# Fitting a nanobody to the strands and loops of desulfoferrodoxin

The surface covered by this nanobody (VHH) lay across several strands of desulfoferrodoxin from Clostridia and reached onto neighbouring loops and a short helical stretch. It offered a mixture of hydrophobic side chains, charged groups and exposed backbone.

Target sequence: MVSFYRCELCGNIVGLIKNGGGQLVCCGKHMTKLDANSTDAAQEKHVPLAERKDDKIYVKVGSAEHPMADEHYIEWIAVVTEKGTERVSLSPGEKPEAVFVDKGKATVYAYCNLHGLWKIEI

Starting nanobody: EVQLVESGGGLVQPGGSLTLSCAASGFTFSDAIMAWYRQAPGKKRELVAYISSSGETYYMKSVKGRFTISRDNAKNSVYLQMNSLRAEDTAVYYCAATWMDSDYLYWGQGTLVTVSS

The predicted pose of the binder on its target:
Amino acid sequence: MVSFYRCELCGNIVGLIKNGGGQLVCCGKHMTKLDANSTDAAQEKHVPLAERKDDKIYVKVGSAEHPMADEHYIEWIAVVTEKGTERVSLSPGEKPEAVFVDKGKATVYAYCNLHGLWKIEI
Amino acid sequence: EVQLVESGGGLVQPGGSLTLSCAASGFTFSDAIMAWYRQAPGKKRELVAYISSSGETYYMKSVKGRFTISRDNAKNSVYLQMNSLRAEDTAVYYCAATWMDSDYLYWGQGTLVTVSS
Repeated sequence: MVSFYRCELCGNIVGLIKNGGGQLVCCGKHMTKLDANSTDAAQEKHVPLAERKDDKIYVKVGSAEHPMADEHYIEWIAVVTEKGTERVSLSPGEKPEAVFVDKGKATVYAYCNLHGLWKIEI
Repeated sequence: EVQLVESGGGLVQPGGSLTLSCAASGFTFSDAIMAWYRQAPGKKRELVAYISSSGETYYMKSVKGRFTISRDNAKNSVYLQMNSLRAEDTAVYYCAATWMDSDYLYWGQGTLVTVSS
């Protein structure tokens, strides 16, 4: 299981691959652990929509399409399984979509630059 | 034309159960992603649950463990089983449909669920 953390000063985001019990620090402060699905924002635009087909996972964000403007967009989509993590980076102007190889039970994440981390377990 | 017709709403006491149904027509139901949304008075509409064409499900945090979304492709229907109902579940519930390659949601007319003593 991978946990995501953000520096509230500089905006760095890190994925913690192994939890050894220590604390993460960036810019002199403890990093914030991102709690998925906790932001008061439109769920229909942020919760990832995922579908399995032909040994792939198709993802779009979300059931109503999220904006992909310079100031408000989905920065990345990630799939976390027991076998690893895949992440697709997105830019403004792209569709908020990605396709992954289906490696079994997965958590699908999407990160919005304004509204934080969102997920579905599949 | 896409049509979604909800039914099964009503008045129920806290702790009670209801099953909502949504009958669909005008599209290939088995290809669609089906969802339930709700809107309480004075609040924004919120996604409650969805079920993909391949059966992947999502539930909002406050209903997970209490609500179950399901679909019957032979009857072109999606259901929301609501258990352990609470006053905060009071809302108009809407059936919705979309597709992986669509930018649009199609909506039903809604069915009212009131949870009150």

All structures, and all judgements of whether a replacement strengthened, weakened or preserved binding, were computed rather than measured. Residues are numbered sequentially along each chain, not by an antibody scheme.

In the starting model, the binder's CDR2 lay along target residues Val47 to Arg52 and reached Ile120 and Ile122. CDR1 touched target Leu49, CDR3 covered the region around target Lys60 and Ser63, and the framework met target Gln43, Glu44 and Ser63. Each variant was made from the best design so far, called the baseline, and compared with it.

## CDR3 and the surface around target Lys60 and Ser63

After Met100Glu and Leu105Tyr, both in CDR3, predicted binding to the target was greatly reduced. Binder Met100 had nestled among target Leu49, Ala50, Glu51, Tyr58, Val59 and Lys60, while Leu105 had rested on target Ser63 and Ala64. The variant could not be placed reliably, so its contacts were unknown. A carboxylate in a partly hydrophobic site beside Glu51 was a plausible liability, although the tyrosine may have contributed. The starting design remained the baseline.

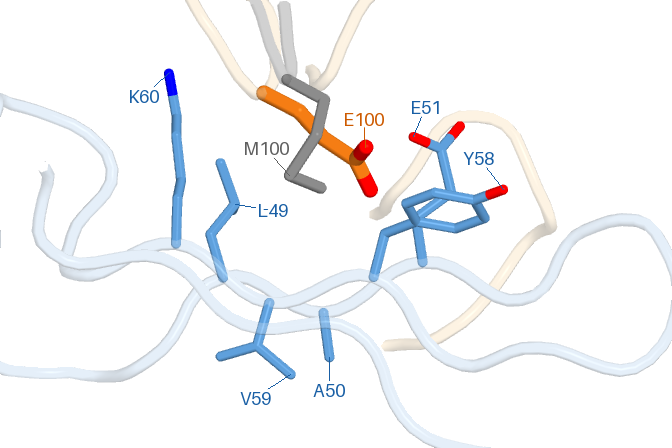
Met100Glu is laid onto the earlier pose, with the old side chain gray, the new one orange, and target residues including Leu49, Glu51, Tyr58 and Lys60 blue. In every panel, a dashed line is a polar contact in that particular model; some don't hold up in repeat predictions, and the text doesn't count them.

With Leu105Lys alone in place, the binder was predicted to bind better. The lysine only grazed target Ser63 and Ala64, against which the leucine had packed, so the contacts did not explain the gain. Perhaps a polar side chain suited this spot better than a hydrophobic one. Lys105 entered the baseline.

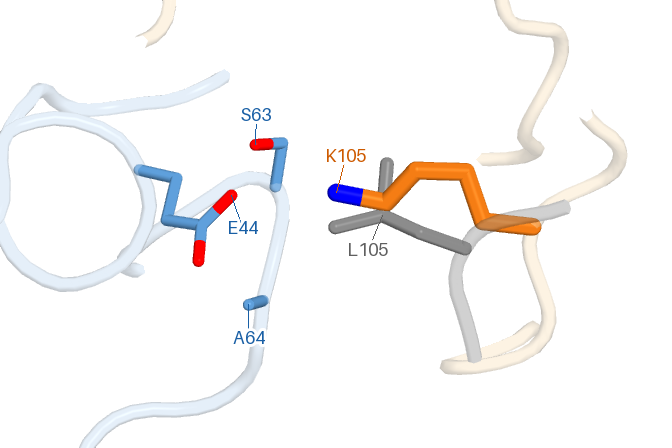
Leu105Lys is shown beside target Glu44, Ser63 and Ala64.

## CDR2 and the flanking loops

For Ser54Lys with Tyr58His, both in CDR2, computed binding was far lower. Binder Ser54 had hydrogen-bonded to the backbone of target Arg52. Binder Tyr58 had hydrogen-bonded to target Gln43 and lain against Val47 and Ile120. No dependable model of the new complex emerged. Lysine may have been repelled by Arg52, and histidine may have been too short to do both of the tyrosine's jobs. Neither was kept.

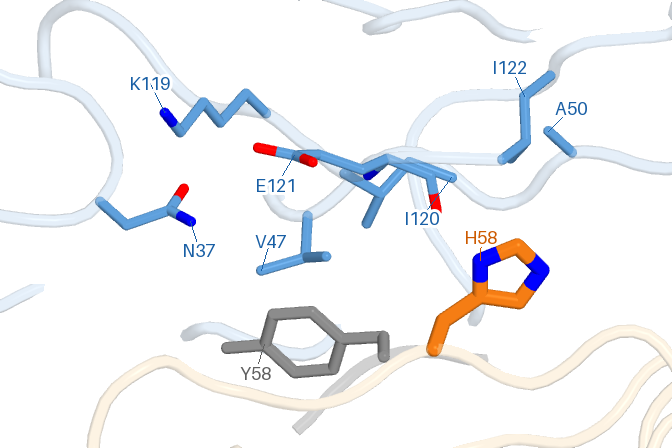
Binder Tyr58His is shown with target residues including Val47, Ala50, Ile120 and Ile122.

When Ser52Thr in CDR2 and Lys105Asp in CDR3 were introduced, the predicted verdict was improvement. Binder Ser52 had only brushed target Ala50 and Glu51, whereas threonine packed against Glu51. Asp105 settled against the target loop, hydrogen-bonding to Ser63 and the backbone of Ala64, as a short hydrogen-bond acceptor is well suited to do.

Elsewhere, binder Ile33 moved from target Leu49 to Glu51, and binder Lys44 reached target Asp40 and Ala41, while binder Tyr37 and Tyr50 each lost a hydrogen bond. The gain could not be assigned to either replacement, and both were carried forward.

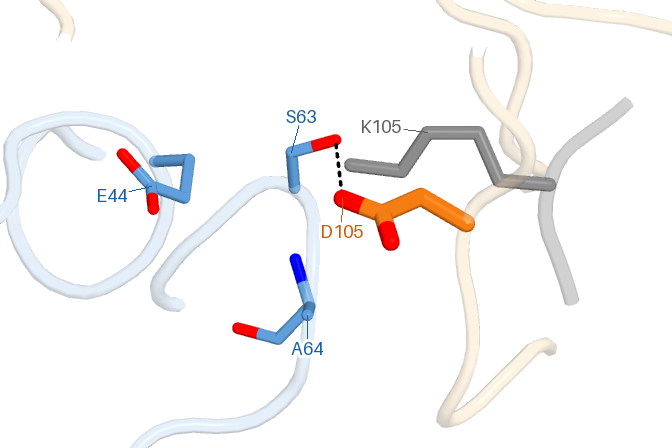
Lys105Asp is shown with target Glu44, Ser63 and Ala64.

Introduced together, Ile33Leu in CDR1 and Ser102Arg in CDR3 gave a predicted affinity that was about the same. Leu33 leaned on target Leu49 instead of Glu51. Arg102 kept the serine's hydrogen bond to target Lys60, which came from the binder's backbone and so presumably needed no particular side chain. Framework contacts were gained as CDR2 contacts were lost, possibly cancelling out. The baseline stayed as it was.

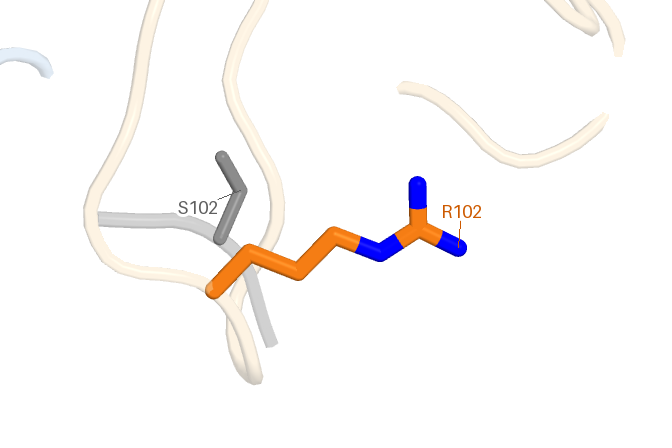
Ser102Arg is shown with no target residue close enough to be drawn.

## Binder position 56 and its neighbours

The modelled interface with Glu56Thr was far poorer than that of the baseline. Binder Glu56 had lain against target Arg52, an oppositely charged partner, and without it the nanobody found no convincing placement. Because this replacement came alone, it showed that position 56 mattered. A short polar side chain probably offered neither glutamate's charge and reach nor enough hydrophobic surface to compensate. Glu56 stayed.

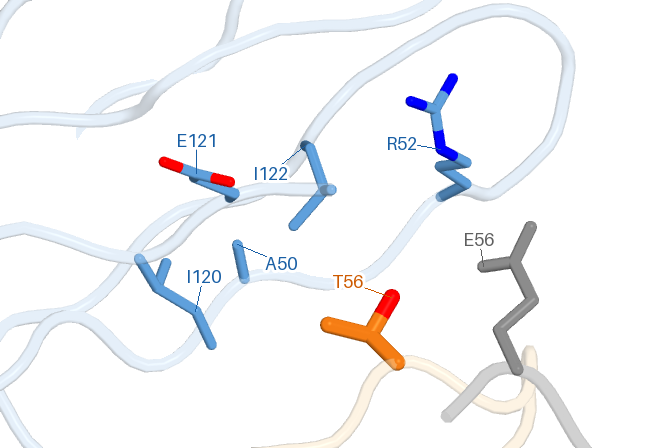
Glu56Thr is shown near target Ala50, Arg52, Ile120 and Ile122.

After Thr52Ser and Glu56Ile, predicted binding was improved. The restored Ser52 hydrogen-bonded to target Glu51, where threonine had only packed. Ile56 exchanged the glutamate's contact with target Arg52 for contacts with Ala50, Glu51 and Ile122, suggesting that a hydrophobic side chain could use the nonpolar patch there.

The nanobody also shifted. Its Ile33 returned to target Leu49, its Tyr37 regained a hydrogen bond to target Ser63, and its Lys44 left target Asp40 and Ala41. The two replacements shared the credit and entered the baseline alongside Asp105.

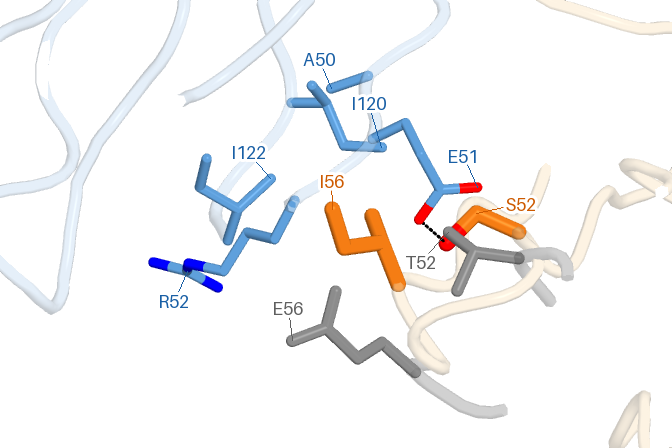
Glu56Ile and Thr52Ser are shown with target Ala50, Glu51, Arg52, Ile120 and Ile122.

## CDR1, the base of CDR3 and the CDR2 face

With Asp31Leu in CDR1 and Thr98Asn in CDR3, the binder was expected to bind less well. Position 31 made no consistent contact with either side chain. Thr98 had lightly touched target Leu49, Lys60 and Ser63, and asparagine retained only the touch on Ser63. Such faint contacts explained little; an exposed leucine or altered loop support may have been responsible. The variant was set aside.

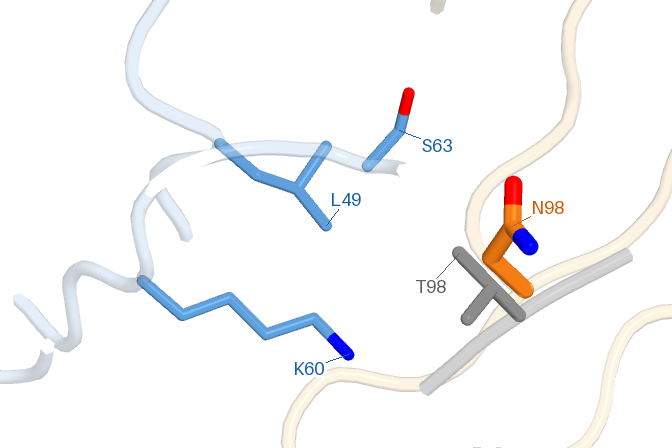
Thr98Asn is shown with target Leu49, Lys60 and Ser63.

For Ile56Leu with Tyr58Arg, modelled binding was much lower. The baseline's Ile56 and Tyr58 had together covered target Val47, Ala50, Ile120 and Ile122, but the variant had no trustworthy bound structure. Arginine seemed a poor substitute for an aromatic ring on this hydrophobic surface, although leucine's different branching could also have mattered. Both replacements were dropped.

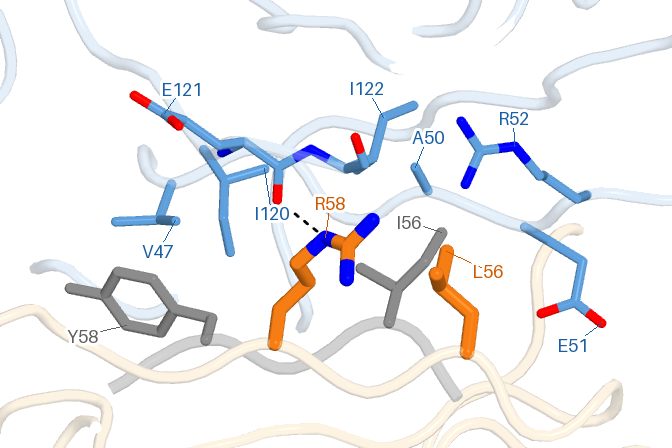
Binder Tyr58Arg and Ile56Leu are shown with target residues including Val47, Ala50, Ile120 and Ile122.

When Ile33Phe and Ser54Tyr were introduced, the prediction was severe impairment. Phe33 spread beyond the isoleucine's contact with target Leu49 onto Ala50 and Glu51. Tyr54 packed on target Glu51 and Arg52 and kept its backbone hydrogen bond, but lost the serine's side-chain bonds to Glu51 and the Arg52 backbone. Binder Met100 also lost contact with target Leu49 and Glu51. The larger rings may have crowded a region that already fitted closely, and neither was retained.

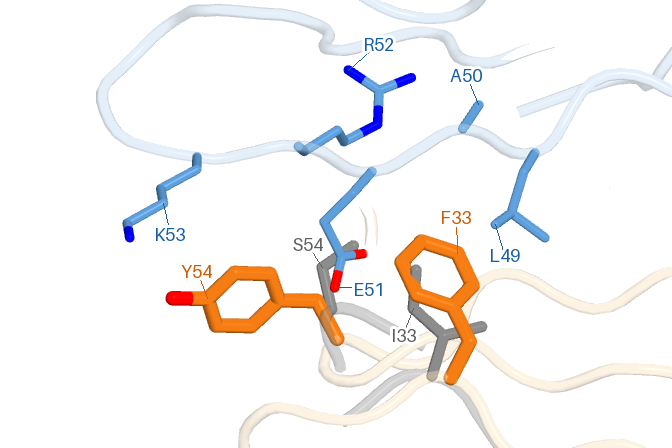
Ser54Tyr and Ile33Phe are shown along target residues Leu49 to Lys53.

## Around target Glu51

Ser52Thr and Ile56Ser gave a computed affinity that was badly compromised. Binder Ser52 had hydrogen-bonded to target Glu51, and Ile56 had covered target Ala50, Glu51 and Ile122; the new contacts could not be established. This variant differed from an earlier baseline only in having serine instead of glutamate at 56, which again pointed to a small polar residue there as the problem. It was not carried forward.

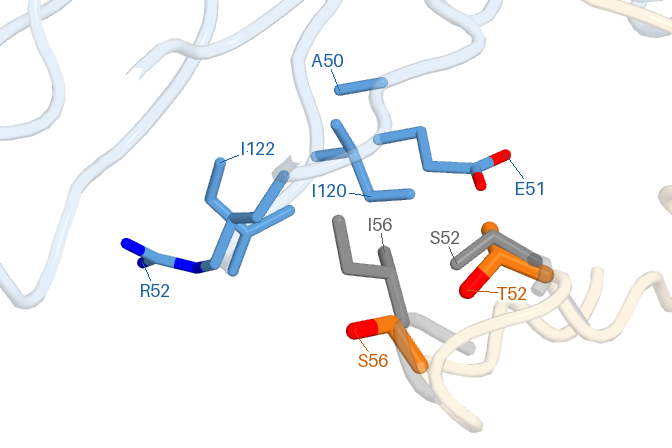
Ile56Ser and Ser52Thr are shown with target Ala50, Glu51, Arg52, Ile120 and Ile122.

The predicted interface with Ser52Thr and Thr98Gly was worse than the baseline's. Thr52 kept the hydrogen bond to target Glu51 and added packing on Leu49 and Glu51, while Gly98 gave up the threonine's light contacts. Binder Asp103 gained contacts with target Ala64 and Glu65, but binder Tyr37 lost target Glu44 and Ser63, and binder Tyr50 lost its bond to the backbone of target Ala50. Glycine may have loosened the base of CDR3, though its effect was not isolated. The baseline was retained.

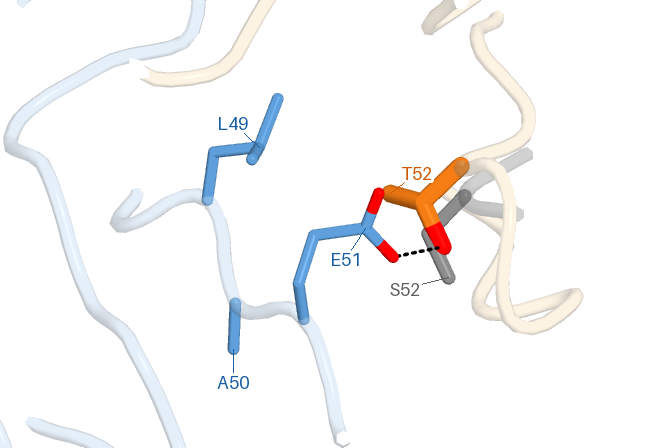
Ser52Thr is shown beside target Leu49, Ala50 and Glu51.

After Ser52Lys and Met100Tyr, expected binding fell sharply. Both original side chains had met target Glu51, serine through a hydrogen bond and methionine as part of its broad packing. The variant's placement was too uncertain to read. Lysine could in principle pair with glutamate, but it may have been too long here, and a rigid tyrosine may not have fitted where flexible methionine did. Both were discarded.

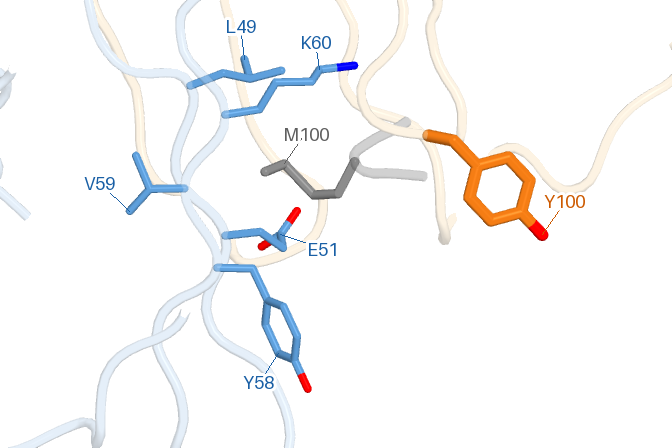
Met100Tyr is laid onto the earlier pose among target Leu49, Glu51, Tyr58, Val59 and Lys60.

With Ser53His in CDR2 and Asp103His in CDR3, the binder was predicted to bind more weakly. His53 preserved the backbone hydrogen bond to target Glu51 but replaced the serine's side-chain bond with packing. Asp103 had formed a salt bridge with target Lys95 while sitting near the like-charged Glu65, and histidine scarcely reached either. Any relief from repulsion apparently failed to offset the lost polar interactions, and the baseline stood.

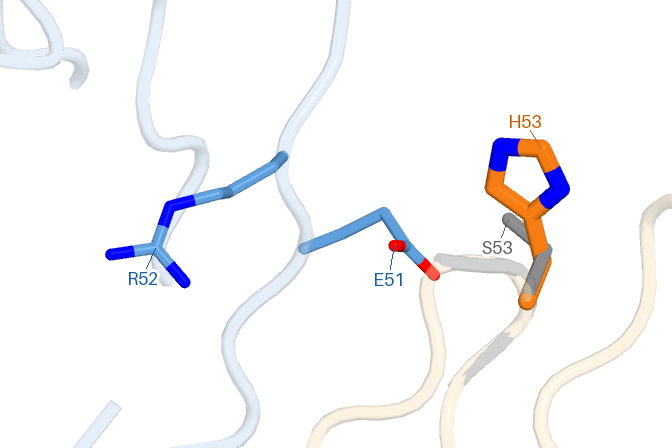
Ser53His is shown with target Glu51 and Arg52.

## Packing and hydrogen bonds across CDR2 and CDR3

For Thr57Tyr with Met100Gln, computed binding was far lower. Binder position 57 only skimmed target Ile120 before and after. Gln100, however, kept only target Tyr58 from the methionine's partners, losing Leu49, Glu51, Val59 and Lys60. This made position 100 the likelier cause, since glutamine resembles methionine in length but has a polar tip that is costly to bury. Neither replacement was adopted.

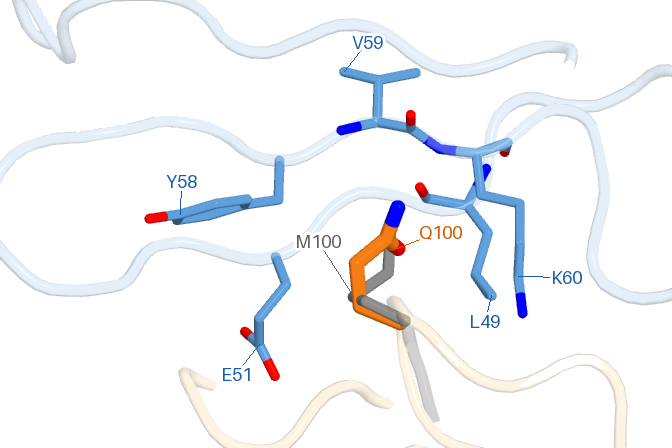
Met100Gln is shown among target Leu49, Glu51, Tyr58, Val59 and Lys60.

When Ser54Thr and Asp105Asn were introduced, the predicted verdict was impairment. Thr54 still hydrogen-bonded to target Glu51 but lost the serine's packing on target Arg52 and its bond to that residue's backbone. Asp105 had been only marginally in contact with target Ser63 since the nanobody shifted, and asparagine behaved alike. Binder Ile33 and Ser52 gained packing on Glu51. Threonine's extra methyl group may have disturbed a close fit, although the lost charge at 105 could have contributed. The baseline was kept.

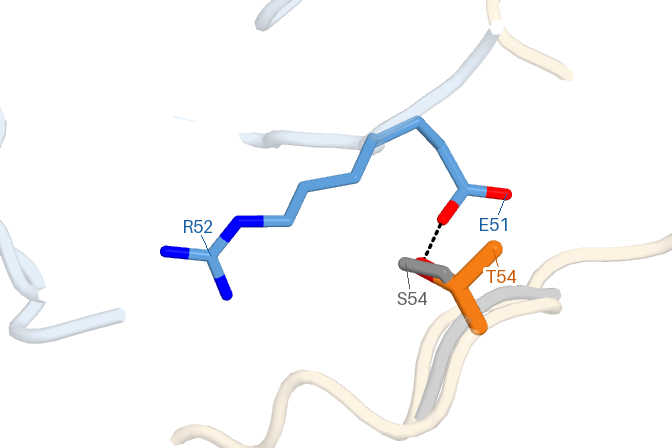
Ser54Thr is shown with target Glu51 and Arg52.

## The whole interface

The best design overall was the variant made by Thr52Ser and Glu56Ile. Because position 52 had returned to serine, it differed from the start only by Glu56Ile and Leu105Asp. It was predicted to bind far better than the start, and its interface was modelled with confidence.

Final nanobody: EVQLVESGGGLVQPGGSLTLSCAASGFTFSDAIMAWYRQAPGKKRELVAYISSSGITYYMKSVKGRFTISRDNAKNSVYLQMNSLRAEDTAVYYCAATWMDSDYDYWGQGTLVTVSS

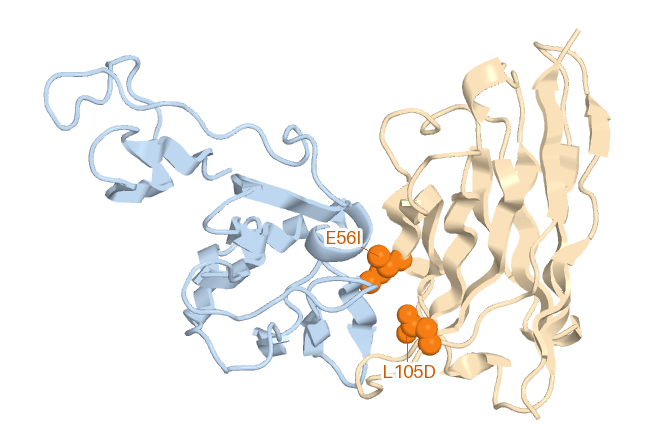
The final complex is shown with the target pale blue, the binder pale orange, and the side chains from Glu56Ile and Leu105Asp as orange spheres.

The predictions favored a binder that combined hydrophobic packing with closely fitted hydrogen bonds. Flexible Met100 lay among target Leu49, Tyr58 and Val59, Ile33 rested on target Leu49, and Ile56 met target Ala50 and Ile122. Binder Tyr37, Tyr50 and Tyr58 each supplied both packing and hydrogen bonding, although only Tyr58 was varied. Small serines at binder positions 52 to 54 engaged target Glu51 and the Arg52 backbone, while the backbone of binder Trp99 and Ser102 held target Lys60. Binder Asp103 paired with target Lys95, and position 105 appeared to prefer a charged side chain to leucine.

The predictions disfavored small polar residues at binder position 56. They also went against variants that enlarged the CDR2 serines to lysine, histidine or tyrosine, put histidine or arginine at 58, replaced Thr98, or placed a polar or aromatic residue at 100, although those warnings came from paired replacements. On this surface, they favored keeping the hydrophobic patches covered and leaving room for small hydroxyl groups around target Glu51.